How does a binder get a grip on a site where short, greasy side chains and stretches of backbone lie among charged and polar groups? It has to cover the nonpolar surface without stranding anything that would rather stay in water. That was the problem posed by a DUF1840 domain-containing protein from Burkholderiales, and the binder was a nanobody of 115 residues. Every structure and binding change described here was a computational prediction rather than an observation.

The target sequence: MLYKFKSKATGDLIMLEPNGRRVLQLIGKSPDPTGIIQPAQMPAAIAALEAAVAQEEAEHKAAEQEAEAKGEKLPPKADTVSLRQRAVPFIDMLRRSEAAGHDVVWGV

The starting nanobody: EVQLVESGGGLVQAGESLRLSCAASGSITKILMMGWYRQPPGKQREGVAAIFHGGMIMYAESVKGRFAISKANAKNTVYLQMNSLRPEDTAVYYCKVIDNDRTYWGQGTQVTVSS

The predicted pose of the binder on its target:
Amino acid sequence: MLYKFKSKATGDLIMLEPNGRRVLQLIGKSPDPTGIIQPAQMPAAIAALEAAVAQEEAEHKAAEQEAEAKGEKLPPKADTVSLRQRAVPFIDMLRRSEAAGHDVVWGV
Amino acid sequence: EVQLVESGGGLVQAGESLRLSCAASGSITKILMMGWYRQPPGKQREGVAAIFHGGMIMYAESVKGRFAISKANAKNTVYLQMNSLRPEDTAVYYCKVIDNDRTYWGQGTQVTVSS
């Protein structure tokens, strides 16, 4: 299953369903198959995504520091794709869409 | 509250056409999206077509070129023209409307396509 996000300001952005559900939940949208983000909502959506990325990175850094203090190494993450890597294209879409005054939509 | 009334369903033969309509009424704030979903027998509900207030239109791949979505803004009504119908298009068709931050569903209308 895929999410396909569209905006008149950008090319289409395709995400696997779990990634699309996650970014929609982070910005306070229901992960419904169809929806819309208006330009007025985009600053808060961008801030929420950036905060979630920063928190994930801070938690990883804190875990590394704790392990190093004990003389241990963290196991590699099983998932090699970070929230930053998943979120950056969507944040870019939101930034460009806000600047141009265009909605971001998905569904069907 | 927004109320949705669907009409236009029925029984047709493969290759024929139907036109569905859905009128939104009630306490409408700002309709952002109007669209159609369908639930085939024994299957999950799936998206068919959507039209957004900015004019953007989306179709499911299985209906592209055969179905056309349109709206009458003055009537808060969305239409689905269904051409070249196939038995696989048999389903209950539901209207969906997003008004501001709320989602509304119609009660559904049956479309049956016999071979």

Residues were numbered sequentially along each chain, without an antibody numbering scheme. At the outset, the binder's CDR2 made most of the contacts. Its F52 lay against target T34, I36 and V105, its H53 and the backbone of G54 hydrogen-bonded to target D103 and K8, and its M56 and M58 lay beside target K6. From CDR1, L32 covered target I36 and M33 covered target T34, which also made a hydrogen bond with the binder's framework Y37.

Each mutant was built on the best design so far, the baseline, and compared with it. Swaps always refer to the binder.

The first mutant, F52L/K96M, scored below the baseline. F52 had rested on target T34, I36 and V105, while K96 in CDR3 had only grazed T34, and the mutant could not be placed reliably on the target. Leucine kept the greasiness but gave up the broad, flat ring, a plausible cost, although the two swaps could not be separated.

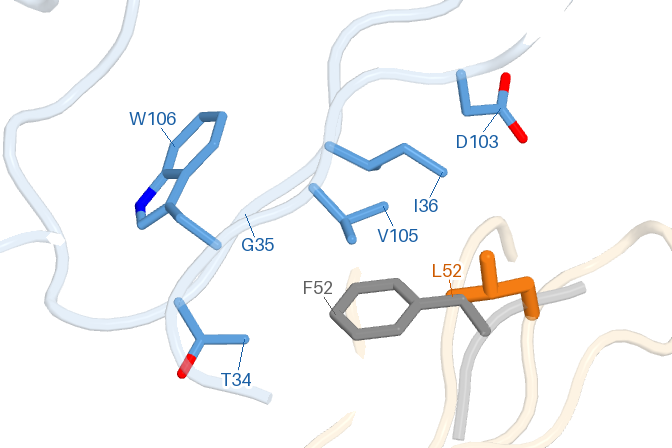
F52L beside target T34, I36 and V105, with the old side chain gray, the new one orange and target residues blue, as in all the close-ups. Only one of the repeated predictions is pictured each time, with dashes for its possible hydrogen bonds; the discussion ignores those that don't recur across predictions.

With H53R, in CDR2, predicted binding was stronger. Histidine had made a hydrogen bond to target D103. Arginine, longer and positively charged, formed a salt bridge with that aspartate and also reached target Q38, lying against it and hydrogen-bonding to it. Elsewhere, binder D101 gained a hydrogen bond to target Q41, and binder M58 lost contact with target V108. Pairing the exposed acid with a full positive charge probably helped, and this mutant became the baseline.

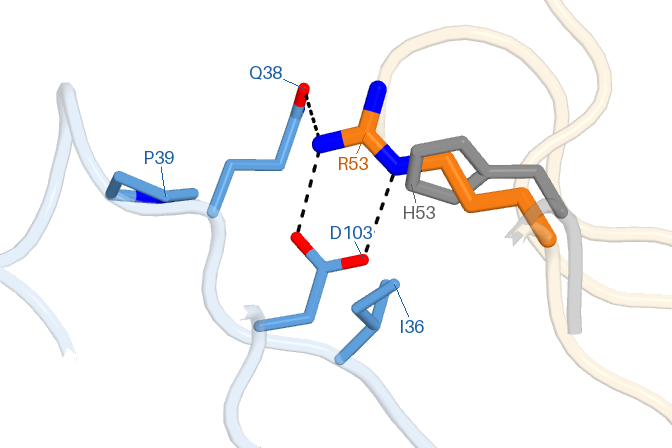
H53R with target Q38 and D103.

M33F/Y59L scored far below that baseline. M33 in CDR1 had covered target T34, whereas Y59 in CDR2 had merely brushed target V108. No dependable complex emerged. A rigid ring may have fitted poorly where flexible methionine had lain, but this pair alone could not establish that.

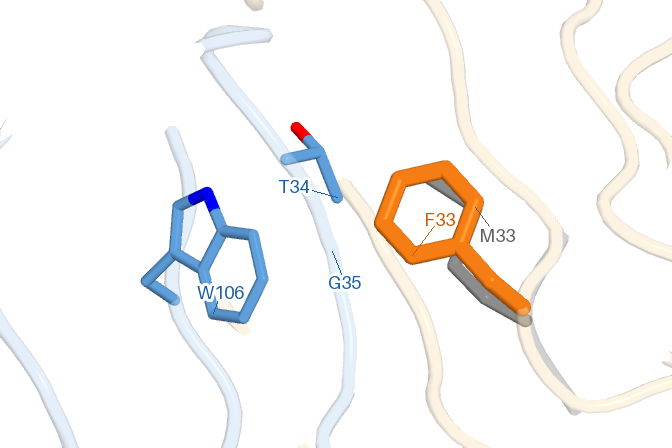
M33F laid onto the earlier design's pose, near target T34, G35 and W106.

Y59N/D101E left predicted binding about the same. Asparagine skimmed target V108 much as tyrosine had. In CDR3, glutamate kept the aspartate's salt bridge to target K29 and hydrogen bond to Q41, and added a hydrogen bond to Q38. That extra bond brought no evident gain, perhaps because exposed polar groups were already well served by water. The baseline stayed.

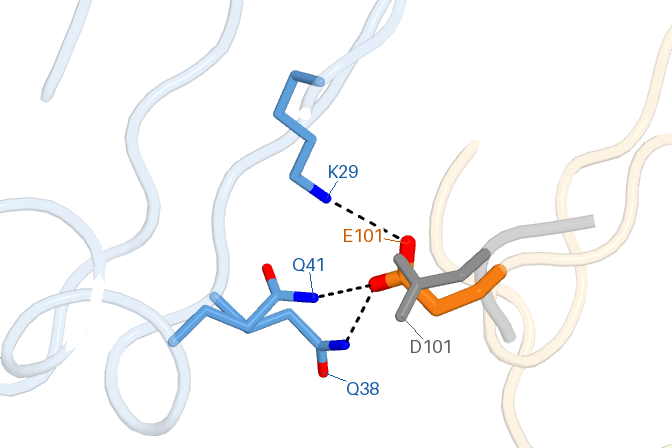
D101E with target K29, Q38 and Q41.

For L32F/A50G, predicted binding was much weaker. Binder L32 had nestled against target I36 and Q38, and A50 in CDR2 had lightly touched target T34 and V108. The mutant's position on the target was uncertain. Phenylalanine could have crowded the leucine's space, or glycine could have loosened the start of CDR2.

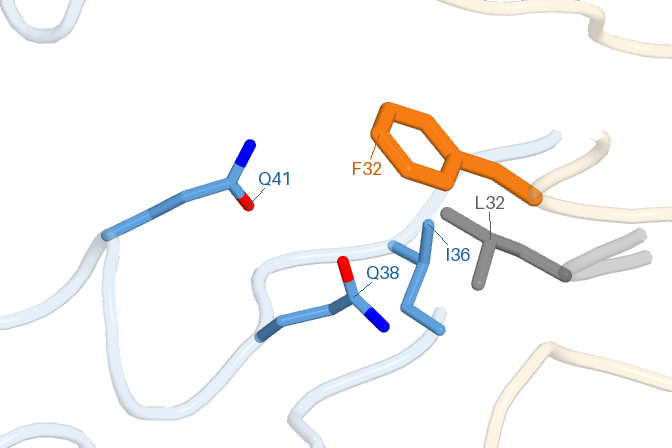
L32F beside target I36, Q38 and Q41.

F52W on its own scored below the baseline. The phenylalanine's contacts with target T34, I36 and V105 gave way to no well-defined arrangement. Tryptophan was still aromatic, but its larger ring system was apparently hard to accommodate in this version of the interface.

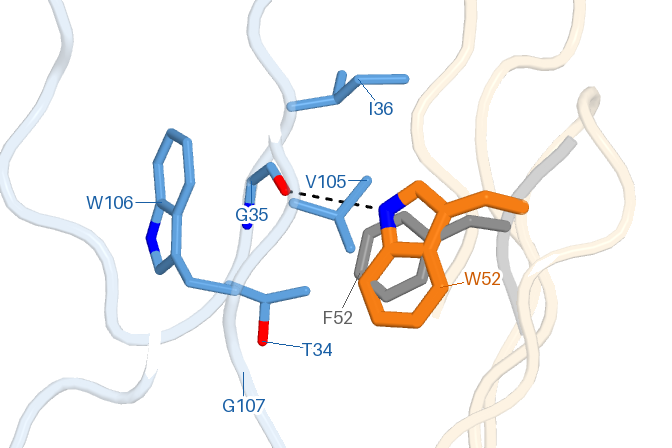
F52W among target T34, I36, V105 and G107.

F52M/T103V fell far below the baseline. Binder T103, in CDR3, had made no lasting contact with the target, while F52 had occupied the nonpolar patch. The mutant yielded no reliable complex. Suspicion fell on the lost ring, though a second swap again clouded the reading.

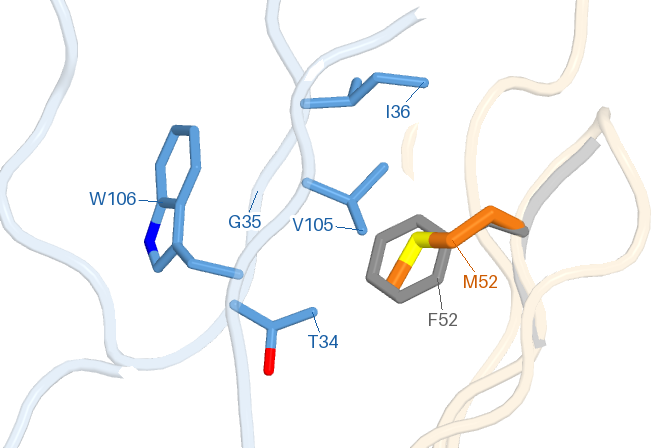
F52M laid onto the earlier design's pose, beside target T34, I36 and V105.

N100D/T103K scored above the baseline. Neither of these CDR3 positions had held a steady contact before. Now binder K103 formed a salt bridge with target D32, and binder D100 just reached target Q38, while binder Y37 lost a contact with target P33. The lysine seemed the likelier contributor, since it supplied the length and charge to engage an acidic loop, but the gain belonged to the pair. Both swaps were carried forward.

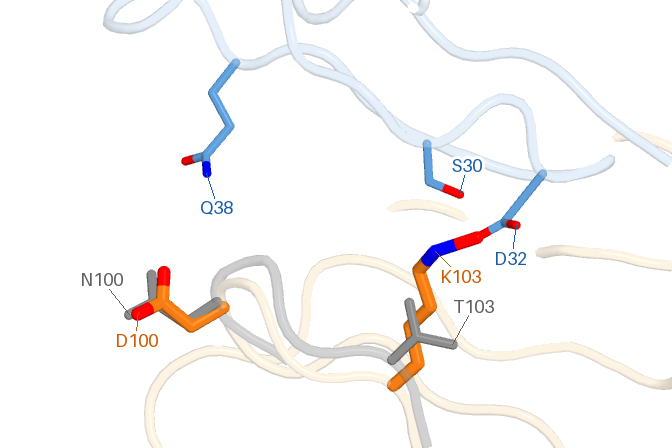
N100D/T103K with target S30, D32 and Q38.

On this new baseline, F52M alone made predicted binding much weaker. With the ring gone from target T34, I36 and V105, the nanobody again had no clear placement. This time the swap was isolated. Methionine was hydrophobic and of roughly similar size, so the patch appeared to need a flat, rigid surface as well.

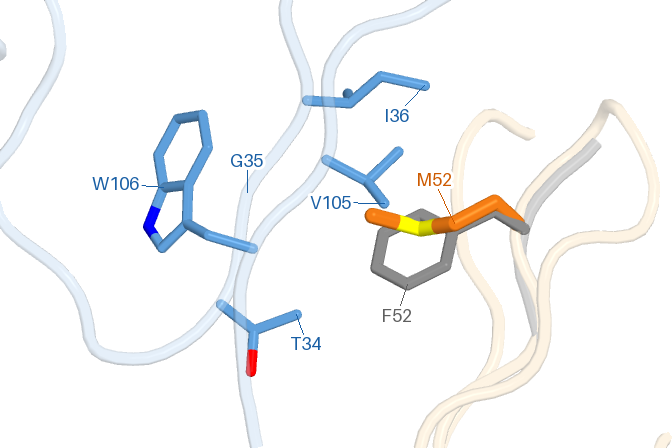
F52M laid onto the earlier design's pose, among target T34, G35, I36 and V105.

The CDR1 mutant L32E/M33Q scored far below the baseline. Leucine had covered target I36 and Q38, methionine had covered T34, and their replacements produced no trustworthy complex. Burying a carboxylate and an amide against largely nonpolar surface would mean stripping off their water with little in return. That was a reasonable explanation, though it did not apportion the loss between them.

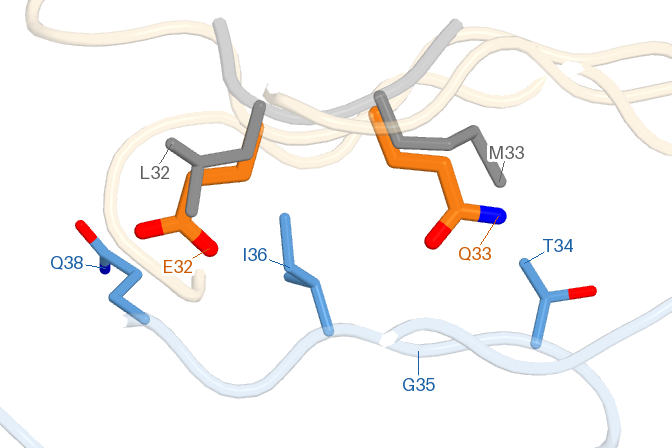
L32E/M33Q laid onto the earlier design's pose, near target T34, I36 and Q38.

M56Q/M58F, both in CDR2, made predicted binding much stronger. Binder M56 had touched target K6, S7, K8 and V105, and glutamine kept only the contacts with K6 and V105. F58 met the same residues as M58 had, target K6, V105, W106 and G107, while binder F52 gained contact with target G35.

The identity of the neighbours therefore explained little. A rigid ring may have lain more snugly across the target's strands and the hydrocarbon stem of K6, and glutamine may have suited a partly exposed spot near lysines. Neither swap was tested alone, and both entered the baseline.

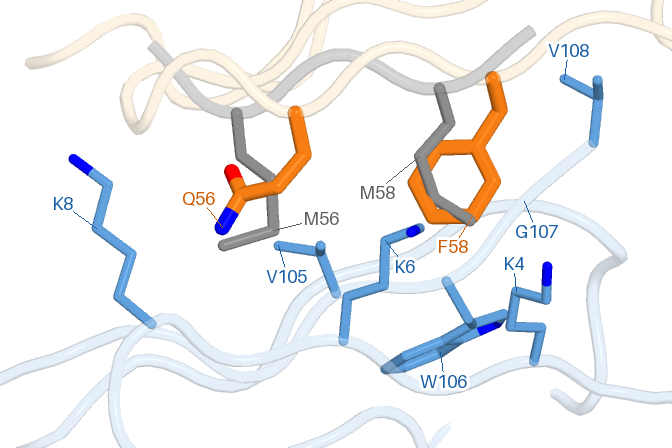
M56Q/M58F with target K6, K8, V105, W106 and G107.

Predicted binding became much weaker with F52W/K103T. Binder F52 by now touched target T34, G35, I36, V105 and W106, and binder K103 paired with target D32. The mutant enlarged the ring and removed the charge together, and it could not be positioned with any certainty.

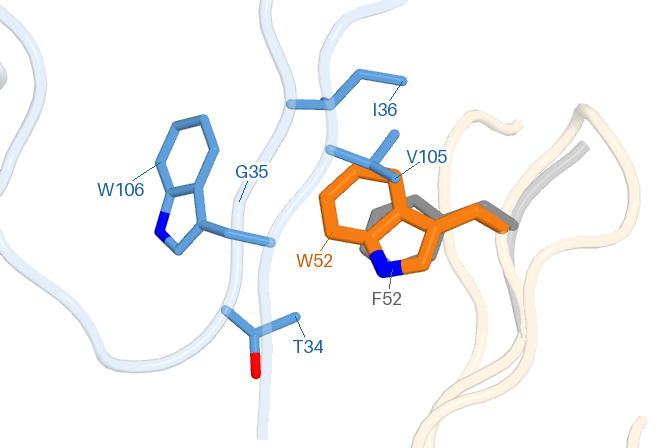
F52W laid onto the earlier design's pose, near target T34, I36, V105 and W106.

F52W alone, on the same baseline, scored about level with it. Tryptophan kept the contacts with target T34, G35, I36 and V105, gave up W106, and hydrogen-bonded to the backbone of G107. Binder Y37 and A50 came against target V108, and R53 made a hydrogen bond to target Q38. In exchange, binder M33 and Y37 lost their contact and hydrogen bond with target T34, and G54 lost its bond to target K8.

The gains and losses seemed to cancel, and F52 was retained. Tolerance of tryptophan evidently depended on the rest of the binder. Because this mutant differed from the preceding one only at binder position 103, it also showed that lysine mattered there, at least alongside W52.

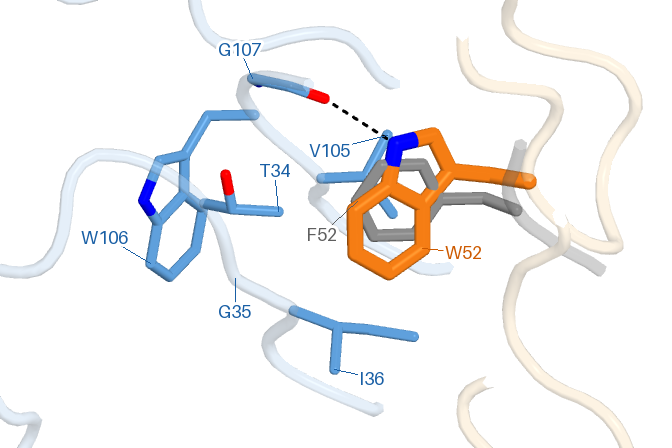
F52W with target T34, G35, I36, V105 and G107.

G54D, in CDR2, scored far below the baseline. Glycine had hydrogen-bonded through its backbone to target K8, whereas aspartate formed a salt bridge with target K29. Meanwhile binder Q56 left target K6, I98 left target I36, and D101 lost its bond to target Q41. Such scattered losses suggested that adding a side chain had shifted the whole binder, at a price the new salt bridge could not repay.

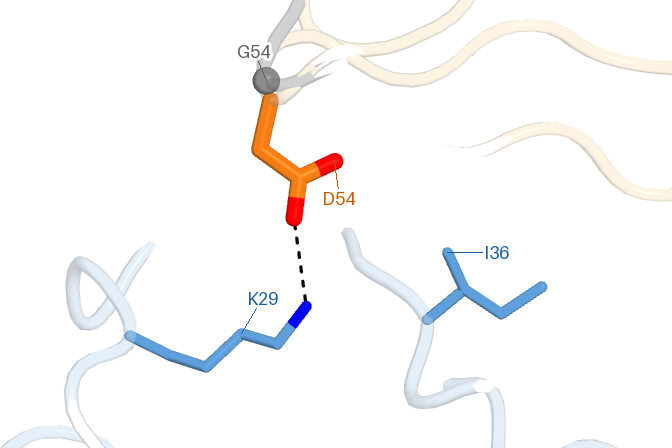
G54D near target K29 and I36, with the old binder laid onto the new pose.

F58Q also left predicted binding much weaker. The ring had spanned target K6, V105, W106 and G107, and with glutamine no convincing complex remained. Since methionine had been workable here too, the position appeared to need substantial nonpolar surface, which an amide could not offer.

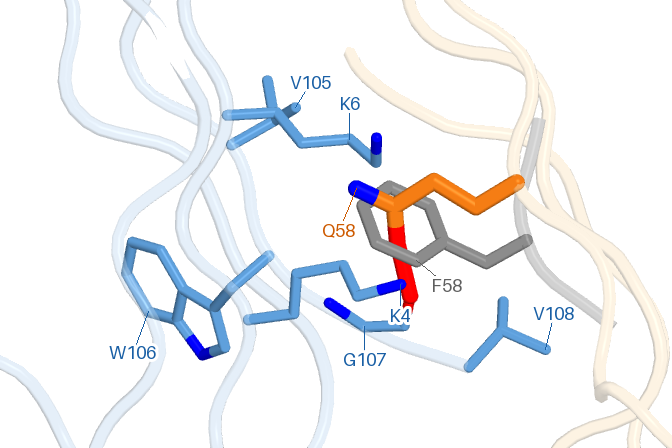
F58Q beside target K6, V105, W106 and G107.

K30E/F52W made no appreciable difference to predicted binding. Binder K30 in CDR1 had hydrogen-bonded to target Q38, and glutamate found no steady partner. W52 again reached the backbone of target G107, with the same surrounding gains and losses as when it stood alone. Reversing the charge at binder position 30 thus seemed to cost little in this setting. The baseline was unchanged.

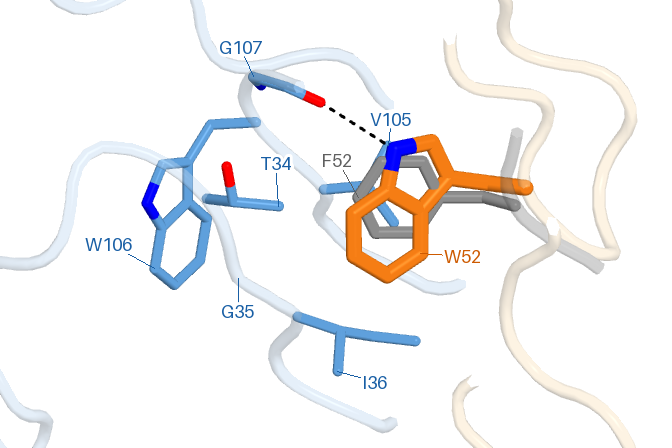
F52W, from the K30E/F52W mutant, with target T34, I36, V105 and G107.

With F52S, the design dropped far below the baseline. Small, polar serine could hardly cover the surface that phenylalanine had, from target T34, G35 and I36 across to V105 and W106, and the binder's placement became unreliable. The result fitted the view that this position needed a ring.

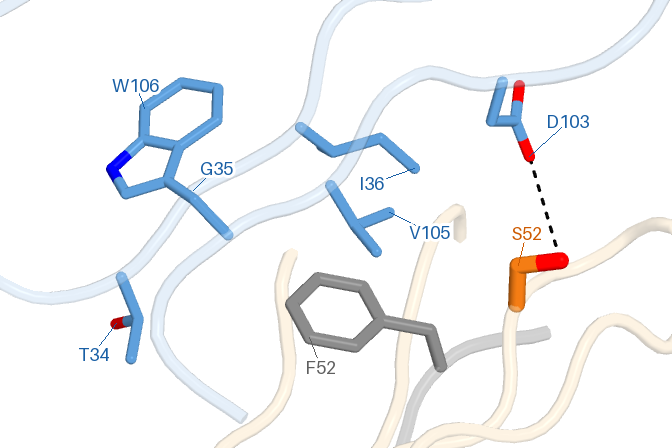
F52S near target T34, I36, V105 and W106.

Y59L scored about the same as the baseline and was not kept. Leucine, like tyrosine and asparagine, made only glancing contact with target V108. This pointed to M33F as the likelier source of the earlier M33F/Y59L loss, although the baseline had changed in between.

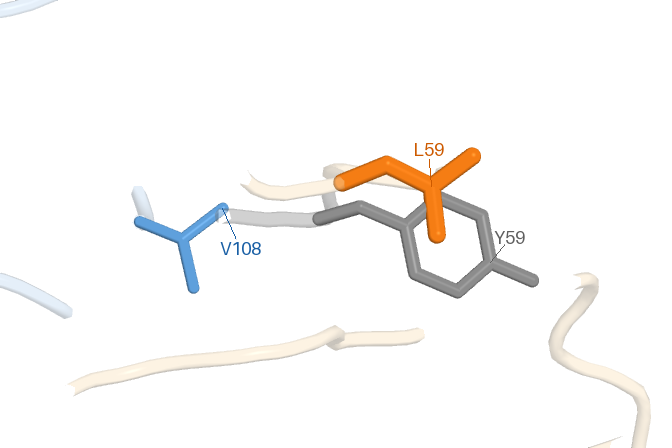
Y59L beside target V108.

The best design overall carried H53R/M56Q/M58F/N100D/T103K. Its predicted binding was much stronger than that of the starting nanobody, and its interface was modelled with confidence.

The final sequence: EVQLVESGGGLVQAGESLRLSCAASGSITKILMMGWYRQPPGKQREGVAAIFRGGQIFYAESVKGRFAISKANAKNTVYLQMNSLRPEDTAVYYCKVIDDDRKYWGQGTQVTVSS

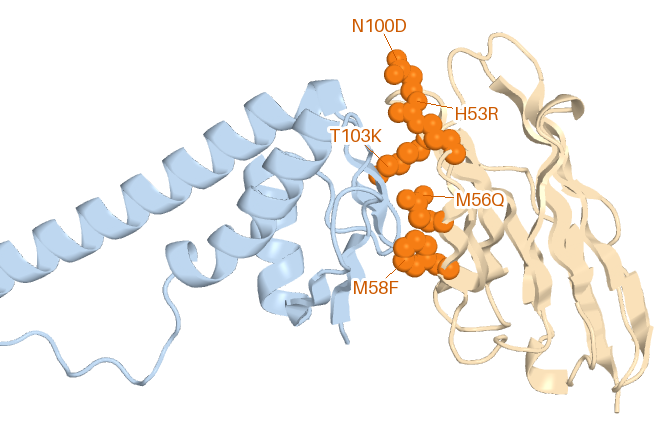
The whole final complex, with the target pale blue, the binder pale orange and the side chains that differ from the start as orange spheres.

So what did this target want? The predictions favored a nonpolar core, with an aromatic ring at binder position 52 over target T34, I36 and V105, and another at 58 across target K6, V105, W106 and G107. Phenylalanine served at both, with Q56 alongside, while tryptophan at 52 at best broke even. Binder L32 and M33 flanked that core, and G54 kept its backbone bond to target K8.

Around the rim, the predictions favored long, positive side chains facing the target's acids, with binder R53 at target D103 and binder K103 at target D32. Binder D100 and D101 offered hydrogen bonds to target Q38 and Q41, and positions 30 and 59 appeared more forgiving. The changes to avoid were a nonaromatic residue at 52, polar glutamine at 58, aspartate in place of G54 and, less certainly, aromatic or polar replacements at 32 and 33.